# Review of an antibody Fv against an Arcticibacter response regulator receiver domain-containing protein

Target sequence: MTKKVVIIERDRDILEVVSYILVDAGYAVSAIGPEDVTLEYIISEKPNLILLDVINISKEGTALCKAIKDNPELGKIPVVALSTHLKPQLIKETCADDVMKKPFDIDELLQIVEEHI

Starting Fv, with heavy (H:) and light (L:) chains each numbered sequentially: VH: QVQLVQSGAEVKKPGASVKLSCKASGYTFTDYGMNWVRQAPGQGLEWIGRIRPENGKTSYAQKFQGRATLTADESTSTAYMELSSLRSEDTAVYFCARNKIINLINLFDYWGQGTLVTVSS VL: DIQMTQSPSSLSASVGDRVTITCRASQSIYIFLNWYQQKPGKAPKLLIYAASKLQSGVPSRFSGSGSGTDFTLTISSLQPEDFATYYCQQVLRLPWTFGQGTKVEIK

Backbone model:
């Protein structure tokens, strides 16, 4: 069974290149901006992993991350946060299962996806 | 201004080792990777490897695995490349180049001036 | 390894000419391609990254296009200072590999 990644990211260039890398590595990918995403969308995609842009550790910056983790149908799906935050452990303590600091390399992306998916 | 200043030319005999340095200034050394690229006389460019000074992680082209060793000293903002078991075909200009990442694209935005290594009997 | 093949190996052109250099990857690299200029006795200089993005400080007469396996560097109006060798580089898969170079000579 092909493993599926949902990517939720505001930067369109990151969406496109991350999608390309993951599809090339053999994953199914659904990419969407945070303005367009709903929990119902994520549920319908049935992902094995969620990559989620997390701007900061504020209530607003982590709201979607927490909503995913609190949802009965989504809460078990691993969430890896993508962030420029200097203290990635704070994001991990807040809502995400792991964090990847921007900018990141292709090998870092593939390694963290493989680790969690 | 970002600057990479490399050590001076080296003349070596086959079987010896050489250790080249690349001193960085004008930026936060640990924020960027450092690549090493060589160019034999009249030839094109050949990637040797990269080090991430932040954590010491290295990657090497298979051709150089086991012979090239990349290190970095954060306290002096200096990257090093050691190449062992030198052969005449290792005669080249060796460049260091700063690794920037923009949206997963690795690019070499600043280069050192190059160090000529000559390997002859 | 991904092989990068440039065409032509060399060319001569006059100031003001449009110059086109091509680069072909042995397998798809999407937009993971950079272009460098190297003048004799100097280090390479980055011109284009991500196939089409112009590096800061590079004159607008330089442009890049393509995706997948076929890429083009264009100099819209060749200047005397553009005498150099040009290299493409793929940055999708290690080892990162360069094309063999294209030498541009000004008549």
């Amino acid at each position: 069974m092909t493993k599926k990644v949902v990517i939720i990211e505001r930067d369109r260039d990151i969406l496109e290149v991350v999608s390309y890398i993951l599809v090339d590595a053999g994953y199914a990918v659904s990419a969407i901006g945070p303005e367009d995403v709903t929990l119902e969308y994520i549920i319908s995609e049935k992902p094995n992993l969620i990559l989620l842009d997390v701007i900061n550790i504020s209530k607003e910056g982590t709201a979607l991350c927490k909503a995913i983790k609190d949802n009965p149908e989504l809460g078990k799906i691993p969430v890896v946060a993508l962030s420029t935050h200097l203290k990635p452990q704070l994001i991990k303590e807040t809502c995400a299962d792991d964090v990847m600091k921007k900018p990141f390399d292709i090998d870092e992306l593939l390694q963290i996806v493989e680790e969690h998916i | 201004q970002v600057q990479l200043v490399q050590s001076g030319a080296e003349v070596k005999k086959p079987g010896a080792s050489v250790k080249l340095s690349c001193k960085a200034s004008g930026y936060t050394f640990t924020d960027y990777g450092m690549n090493w690229v060589r160019q034999a006389p009249g030839q094109g460019l050949e990637w040797i490897g990269r080090i991430r000074p932040e954590n010491g992680k290295t990657s090497y082209a298979q051709k150089f695995q086991g012979r090239a060793t990349l290190t970095a000293d954060e306290s002096t903002s200096t990257a090093y490349m050691e190449l062992s078991s030198l052969r005449s075909e290792d005669t080249a200009v060796y460049f260091c180049a700063r690794n920037k990442i923009i949206n997963l694209i690795n690019l070499f935005d600043y280069w050192g001036q190059g160090t000529l290594v000559t390997v002859s009997s | 390894d991904i092989q990068m093949t440039q065409s032509p190996s060399s060319l001569s052109a006059s100031v003001g000419d449009r110059v086109t250099i091509t680069c072909r990857a042995s397998q798809s690299i999407y937009i993971f391609l950079n272009w460098y200029q190297q003048k004799p006795g100097k280090a390479p200089k980055l011109l284009i990254y991500a196939a089409s993005k112009l590096q800061s400080g590079v004159p607008s007469r330089f442009s890049g296009s393509g995706s997948g396996t076929d890429f083009t560097l264009t100099i819209s109006s060749l200047q005397p200072e553009d005498f150099a060798t040009y290299y493409c580089q793929q940055v999708l898969r290690l080892p990162w590999t360069f094309g063999q170079g294209t030498k541009v000579e000004i008549k």

All structures and effects on binding were computed from a model's assessment of the interface, and none was measured.

## H:I105->N

For H:I105->N, the predicted binding verdict was strongly unfavorable against the starting baseline. This CDR-H3 isoleucine had no consistent target contact, yet with asparagine the complex could not be modelled confidently. Contacts did not explain this, though the isoleucine may have supported the loop's shape.

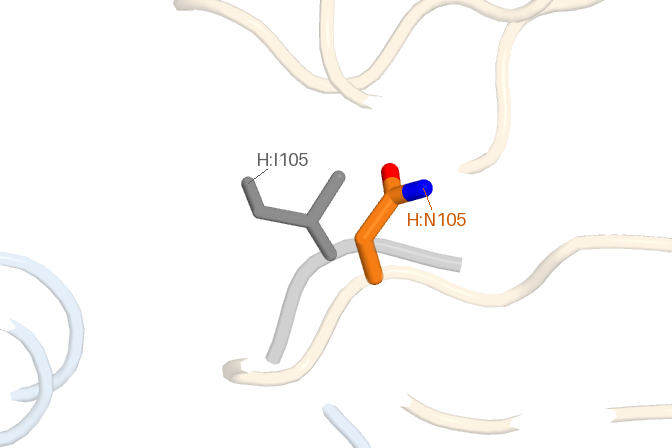
H:I105->N, with the old side chain gray and the new one orange; target residues, blue in close-ups, were too distant to draw. The close-ups each come from a single predicted structure, whose polar contacts are dashed; some don't hold up in repeat predictions, and the text doesn't count them.

## H:I101->W, L:S28->W and L:Y30->W

Together, H:I101->W, L:S28->W and L:Y30->W likely made a looser binder than the baseline, by prediction. H:I101 had rested against target P103, F104 and D105, whereas tryptophan kept only P103. L:W28 replaced a hydrogen bond to target Y20 with packing, and L:W30 lay against target E16 and V17 instead of V17 and Y20.

The Fv shifted, trading salt bridges to target D105 and D107 for others to K101 and E108. The added bulk may have displaced it, but no single swap could be blamed.

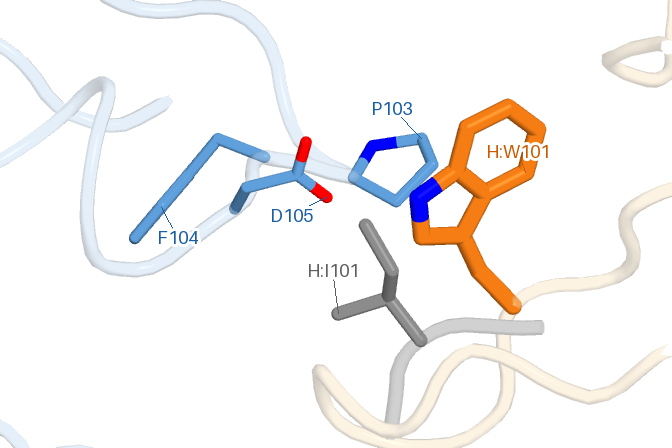
H:I101->W beside target P103, F104 and D105.

## H:N99->D

H:N99->D appeared beneficial to predicted binding and entered the baseline. Neither residue at this CDR-H3 position held a lasting target contact. Elsewhere, H:R50 gained a salt bridge to target D107 and H:K57 a hydrogen bond to target Q111. H:N106 lost its hydrogen bond to target D105, and L:S28 and L:L92 loosened from target Y20. The benefit was presumably indirect, perhaps through the positioning of nearby basic side chains.

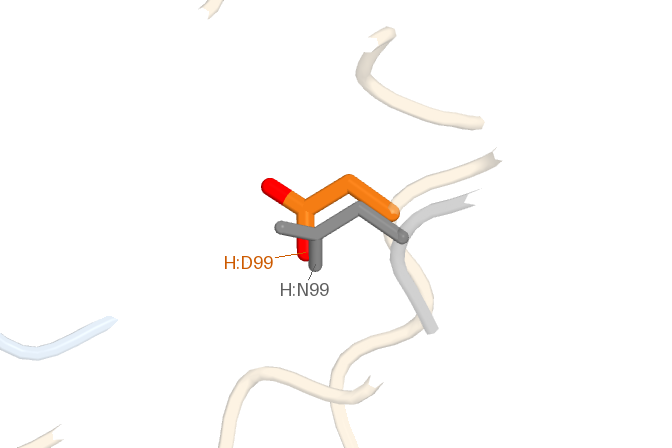
H:N99->D, with no target residue near enough to draw.

## L:Y30->F

For L:Y30->F, the computed verdict was neutral, and the baseline kept tyrosine. Removing the hydroxyl in CDR-L1 cost a hydrogen bond to target E16, but the ring packed against E16 and V17 as well as Y20. L:S28 regained its bond to target Y20 and L:K53 paired with target D13, while H:K57 released target Q111. The hydroxyl seemed dispensable.

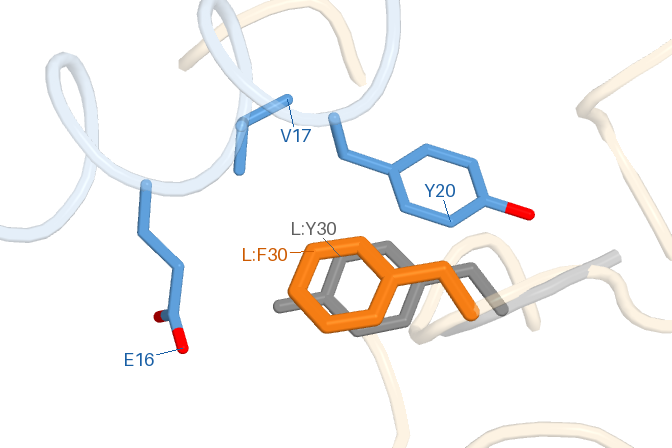
L:Y30->F beside target E16, V17 and Y20.

## L:S28->I

L:S28->I was predicted to make a much looser binder than the baseline. The CDR-L1 serine only grazed target Y20 here, and isoleucine found no steady partner. New contacts from L:Y30 to target D24 and L:K53 to target D13 came with loss of the H:K57 bond to target Q111. These modest changes did not explain so large a drop.

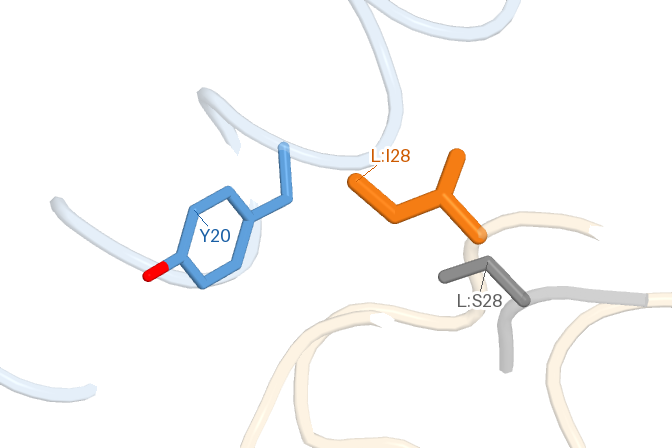
L:S28->I beside target Y20.

## H:E54->W, H:N103->V and L:L94->H

The combination of H:E54->W, H:N103->V and L:L94->H appeared beneficial to modelled binding, and all three were carried forward. In CDR-H3, H:N103 had skimmed target D11, D13, I14 and V17, and valine settled against the last three. H:W54 brushed target E108 where glutamate had brushed K101, and L:H94, like leucine, scarcely reached target D107.

Valine's fit to a partly nonpolar helix face was a plausible cause, but it was not tested alone. The gain came despite H:D99 now lying near the like-charged target D105.

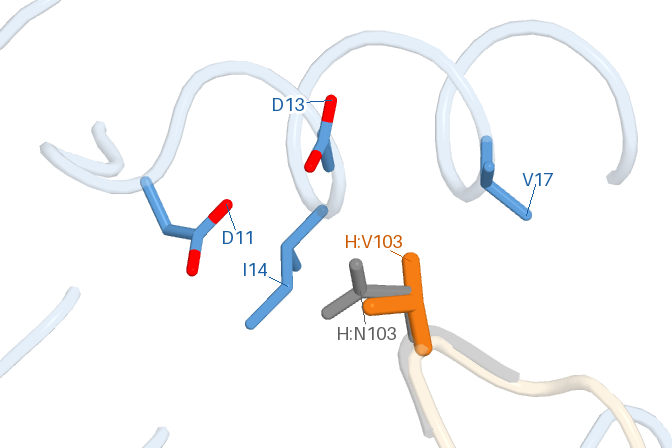
H:N103->V beside target D11, D13, I14 and V17.

## L:L92->F

For L:L92->F, the predicted verdict was favorable, and this design became the baseline. The CDR-L3 leucine had only glancing contact with target I21 and I106, while phenylalanine packed against Y20 and I21. The larger ring probably covered this hydrophobic patch better. Meanwhile, H:L104 exchanged packing on target I106 for D105.

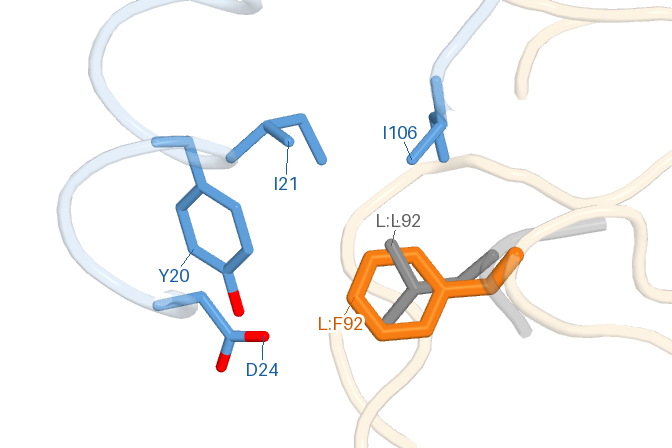
L:L92->F beside target Y20, I21, D24 and I106.

## H:N106->R

In the model, H:N106->R likely made a far looser binder than the baseline. Arginine formed a salt bridge with target D105, which the CDR-H3 asparagine had hardly reached. However, H:R50 lost its bridge to target D107, H:R52 its packing on target E108, and H:I101 its packing on target D105. Another long, basic side chain may have crowded an aspartate that already had partners.

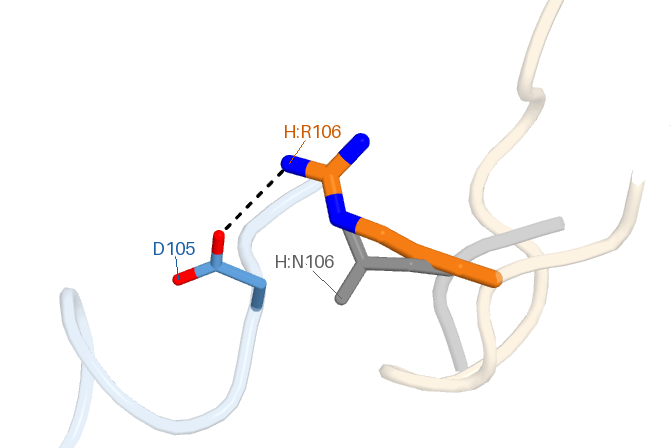
H:N106->R beside target D105.

## H:R50->N, H:L104->M and L:H94->R

H:R50->N, H:L104->M and L:H94->R together appeared detrimental to predicted binding and were dropped. H:N50 gave up the salt bridges to target D105 and D107, while L:R94 formed both, where histidine had merely brushed D107. H:M104 kept target V17, V18 and F104, lost D105, and added I21, I106 and L109. Relocated bridges and wider packing were not enough, though each swap's share remained unresolved.

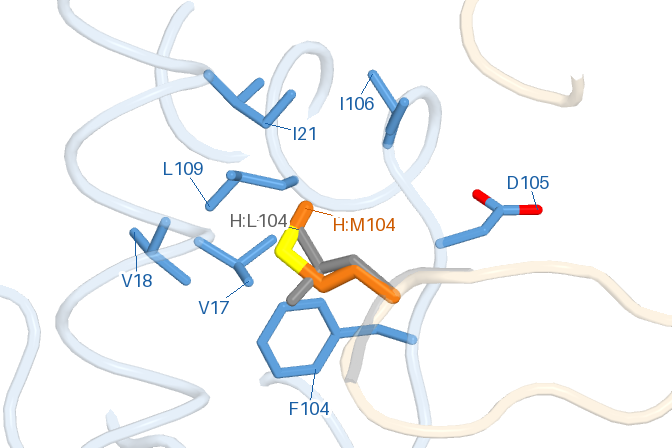
H:L104->M among target V17, V18, I21, F104, D105, I106 and L109.

## H:L104->W

For H:L104->W, the computed verdict was strongly unfavorable. The baseline's CDR-H3 leucine nestled among target V17, V18, F104 and D105, and tryptophan left no reliable binding pose. Its rigid double ring was probably too large for that space.

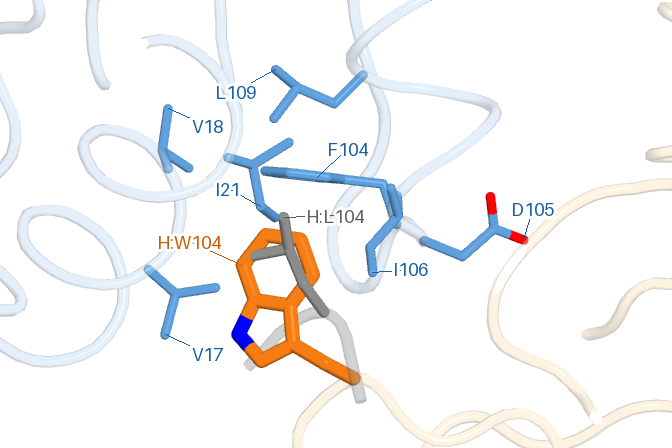
H:L104->W among target V17, V18, I21, F104, D105, I106 and L109.

## H:K57->H

H:K57->H was predicted to bind neither tighter nor looser than the baseline, so lysine stayed. Histidine lost the hydrogen bond from CDR-H2 to target Q111 and made no stable replacement, suggesting that this bond contributed little.

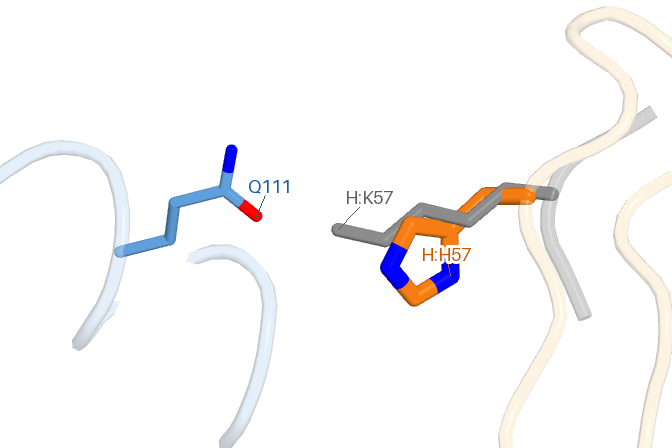
H:K57->H beside target Q111.

## H:L104->R

H:L104->R appeared severely detrimental to modelled binding. Leucine's packing against target V17, V18, F104 and D105 gave way to an uncertain placement of the Fv. Burying a charge among mostly nonpolar residues was probably costly, even with an aspartate nearby.

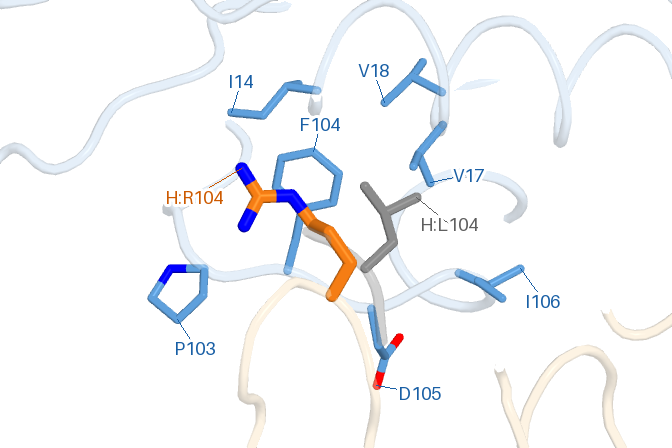
H:L104->R among target I14, V17, V18, P103, F104, D105 and I106.

## H:I101->W, H:L104->M and H:N106->K

For H:I101->W, H:L104->M and H:N106->K, the predicted verdict was strongly unfavorable. In the baseline, these CDR-H3 positions together covered target V17, V18 and P103 through D105. The new design could not be placed with confidence, so its contacts offered no explanation. Each swap repeated or resembled one from an earlier losing design, but none was isolated.

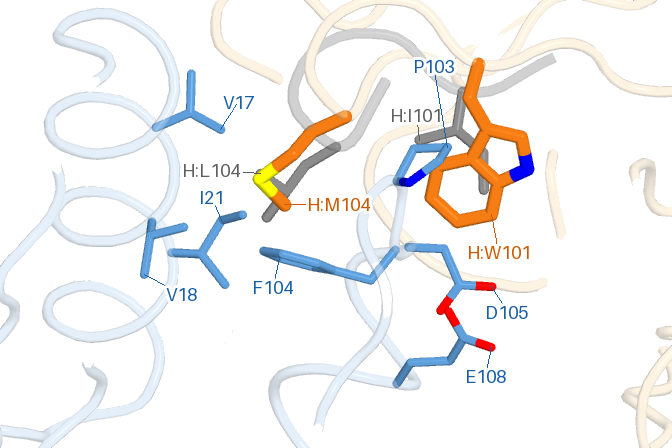
H:L104->M and H:I101->W with target V17, V18, I21, P103, F104, D105 and E108.

## H:R50->H, L:F32->R and L:V91->I

H:R50->H, L:F32->R and L:V91->I were computed to make a much looser binder than the baseline. H:H50 only grazed target D105, where arginine had bridged D105 and D107. L:F32 had covered target V17, I21 and I106, but arginine retained just I106. L:I91, like valine, stayed marginal to target I106.

Despite a new bridge from H:R52 to target E108, both charge pairing and hydrophobic cover suffered, and CDR-L1 lost its hydrogen bonds to target E16 and Y20. Any of these losses could have contributed.

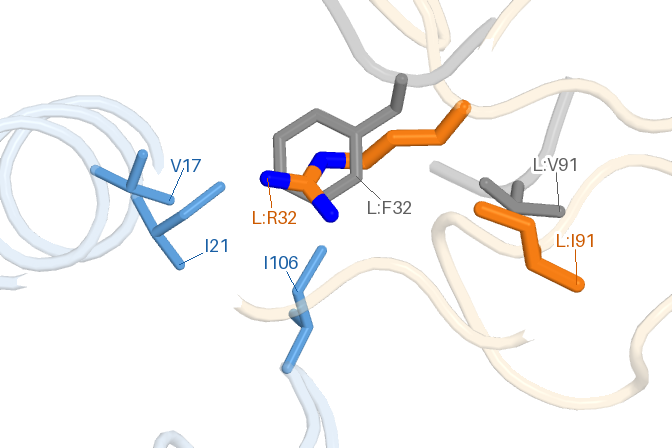
L:F32->R and L:V91->I beside target V17, I21 and I106.

## L:F32->K

L:F32->K appeared highly detrimental to predicted binding. Lysine in CDR-L1 kept target I106 but lost V17 and I21. The Fv shifted, breaking the bridges from H:R50 to target D107 and H:R52 to target D105, while H:R52 turned to target P103 and E108. This single swap suggested that the patch needed a broad nonpolar partner, consistent with the arginine design.

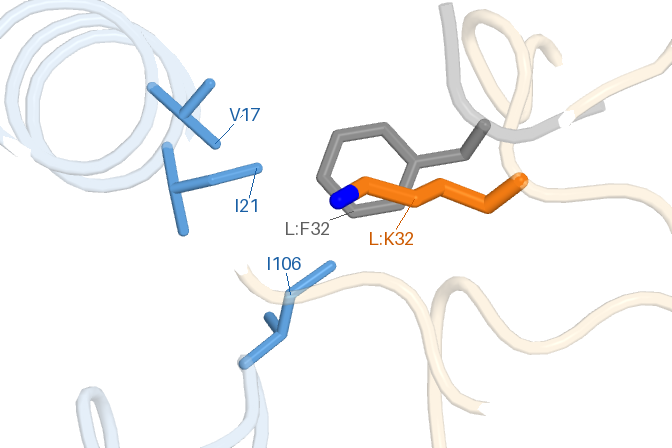
L:F32->K beside target V17, I21 and I106.

## H:R50->D

For H:R50->D, the modelled verdict was unfavorable. Reversing this CDR-H2 charge removed its salt bridges to target D105 and D107, and aspartate found no lasting partner. H:R52 gained a bridge to target E108, apparently too little to compensate.

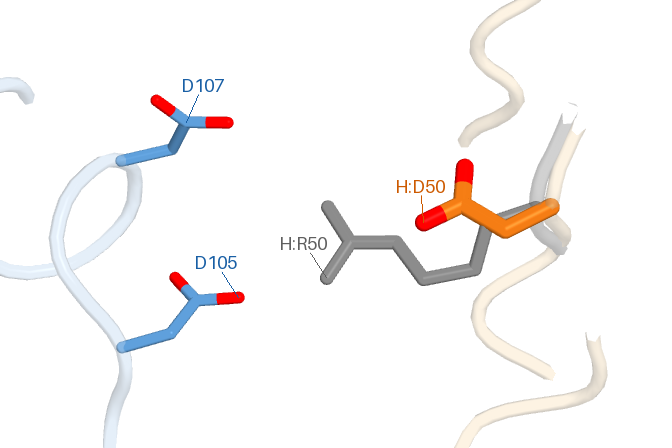
H:R50->D beside target D105 and D107.

## L:S28->T

L:S28->T likely made a looser binder than the baseline, according to the prediction. Serine hydrogen-bonded to target Y20 in this baseline, whereas threonine held no steady contact despite its hydroxyl. L:Y30 moved from target E16 and V17 to D24, and L:F92 lost target Y20. Threonine and isoleucine both branch near the backbone, which may have disturbed CDR-L1.

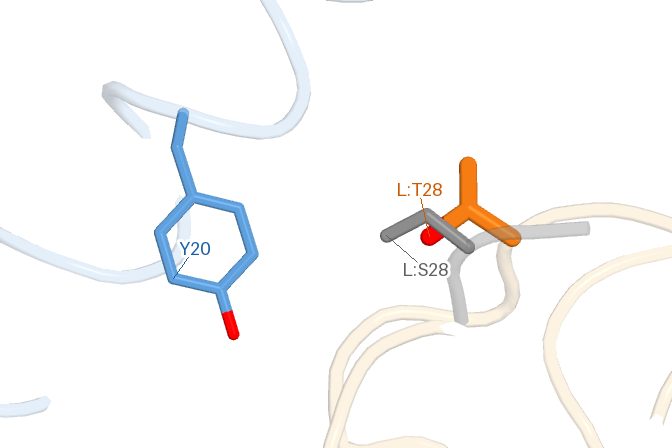
L:S28->T beside target Y20.

## The final design: H:E54->W, H:N99->D, H:N103->V, L:L92->F and L:L94->H

The best design carried these five swaps. It was predicted to bind far better than the starting Fv, with a confidently modelled interface.

Final sequence: VH: QVQLVQSGAEVKKPGASVKLSCKASGYTFTDYGMNWVRQAPGQGLEWIGRIRPWNGKTSYAQKFQGRATLTADESTSTAYMELSSLRSEDTAVYFCARDKIIVLINLFDYWGQGTLVTVSS VL: DIQMTQSPSSLSASVGDRVTITCRASQSIYIFLNWYQQKPGKAPKLLIYAASKLQSGVPSRFSGSGSGTDFTLTISSLQPEDFATYYCQQVFRHPWTFGQGTKVEIK

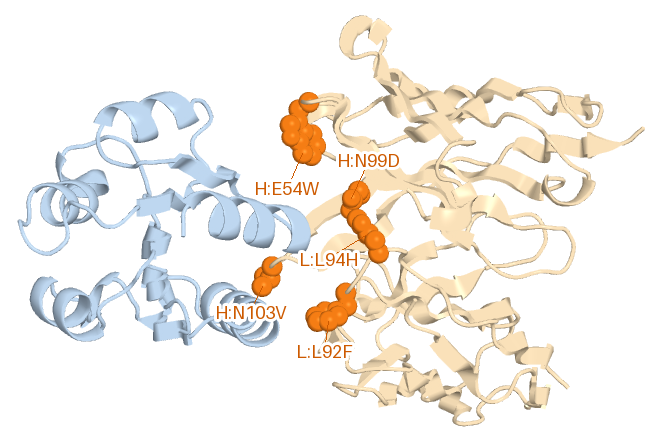
The final complex, with the target pale blue, the binder pale orange and side chains that differ from the start as orange spheres.

## What the predictions favored

The predictions favored well-fitted hydrophobic cover of the target's helices and adjoining loop. Aliphatic residues served in CDR-H3: H:I101 on target P103 through D105, H:L104 on target V17, V18 and F104, and H:V103, adopted within a group, on target I14 and V17. Aromatic rings served in the light chain: L:F32 on target V17, I21 and I106, L:F92 on target Y20 and I21, and either tyrosine or phenylalanine at L:30.

Acidic target residues were met by arginines, with H:R50 bridging D105 and D107. H:R52 paired with target D105 and L:R93 with target D24, though neither was varied. Aspartate was preferred at H:99 and a small serine at L:28, while H:57 tolerated histidine.

The predictions argued against positive charge at H:104 or L:32, tryptophan at H:104, arginine at H:106, branching at L:28 and loss of H:R50. They also disfavored asparagine in place of H:I105, despite that residue's lack of steady contacts, and both combinations containing H:W101. New salt bridges did not rescue designs that disrupted the existing packing or the H:R50 bridges to target D105 and D107.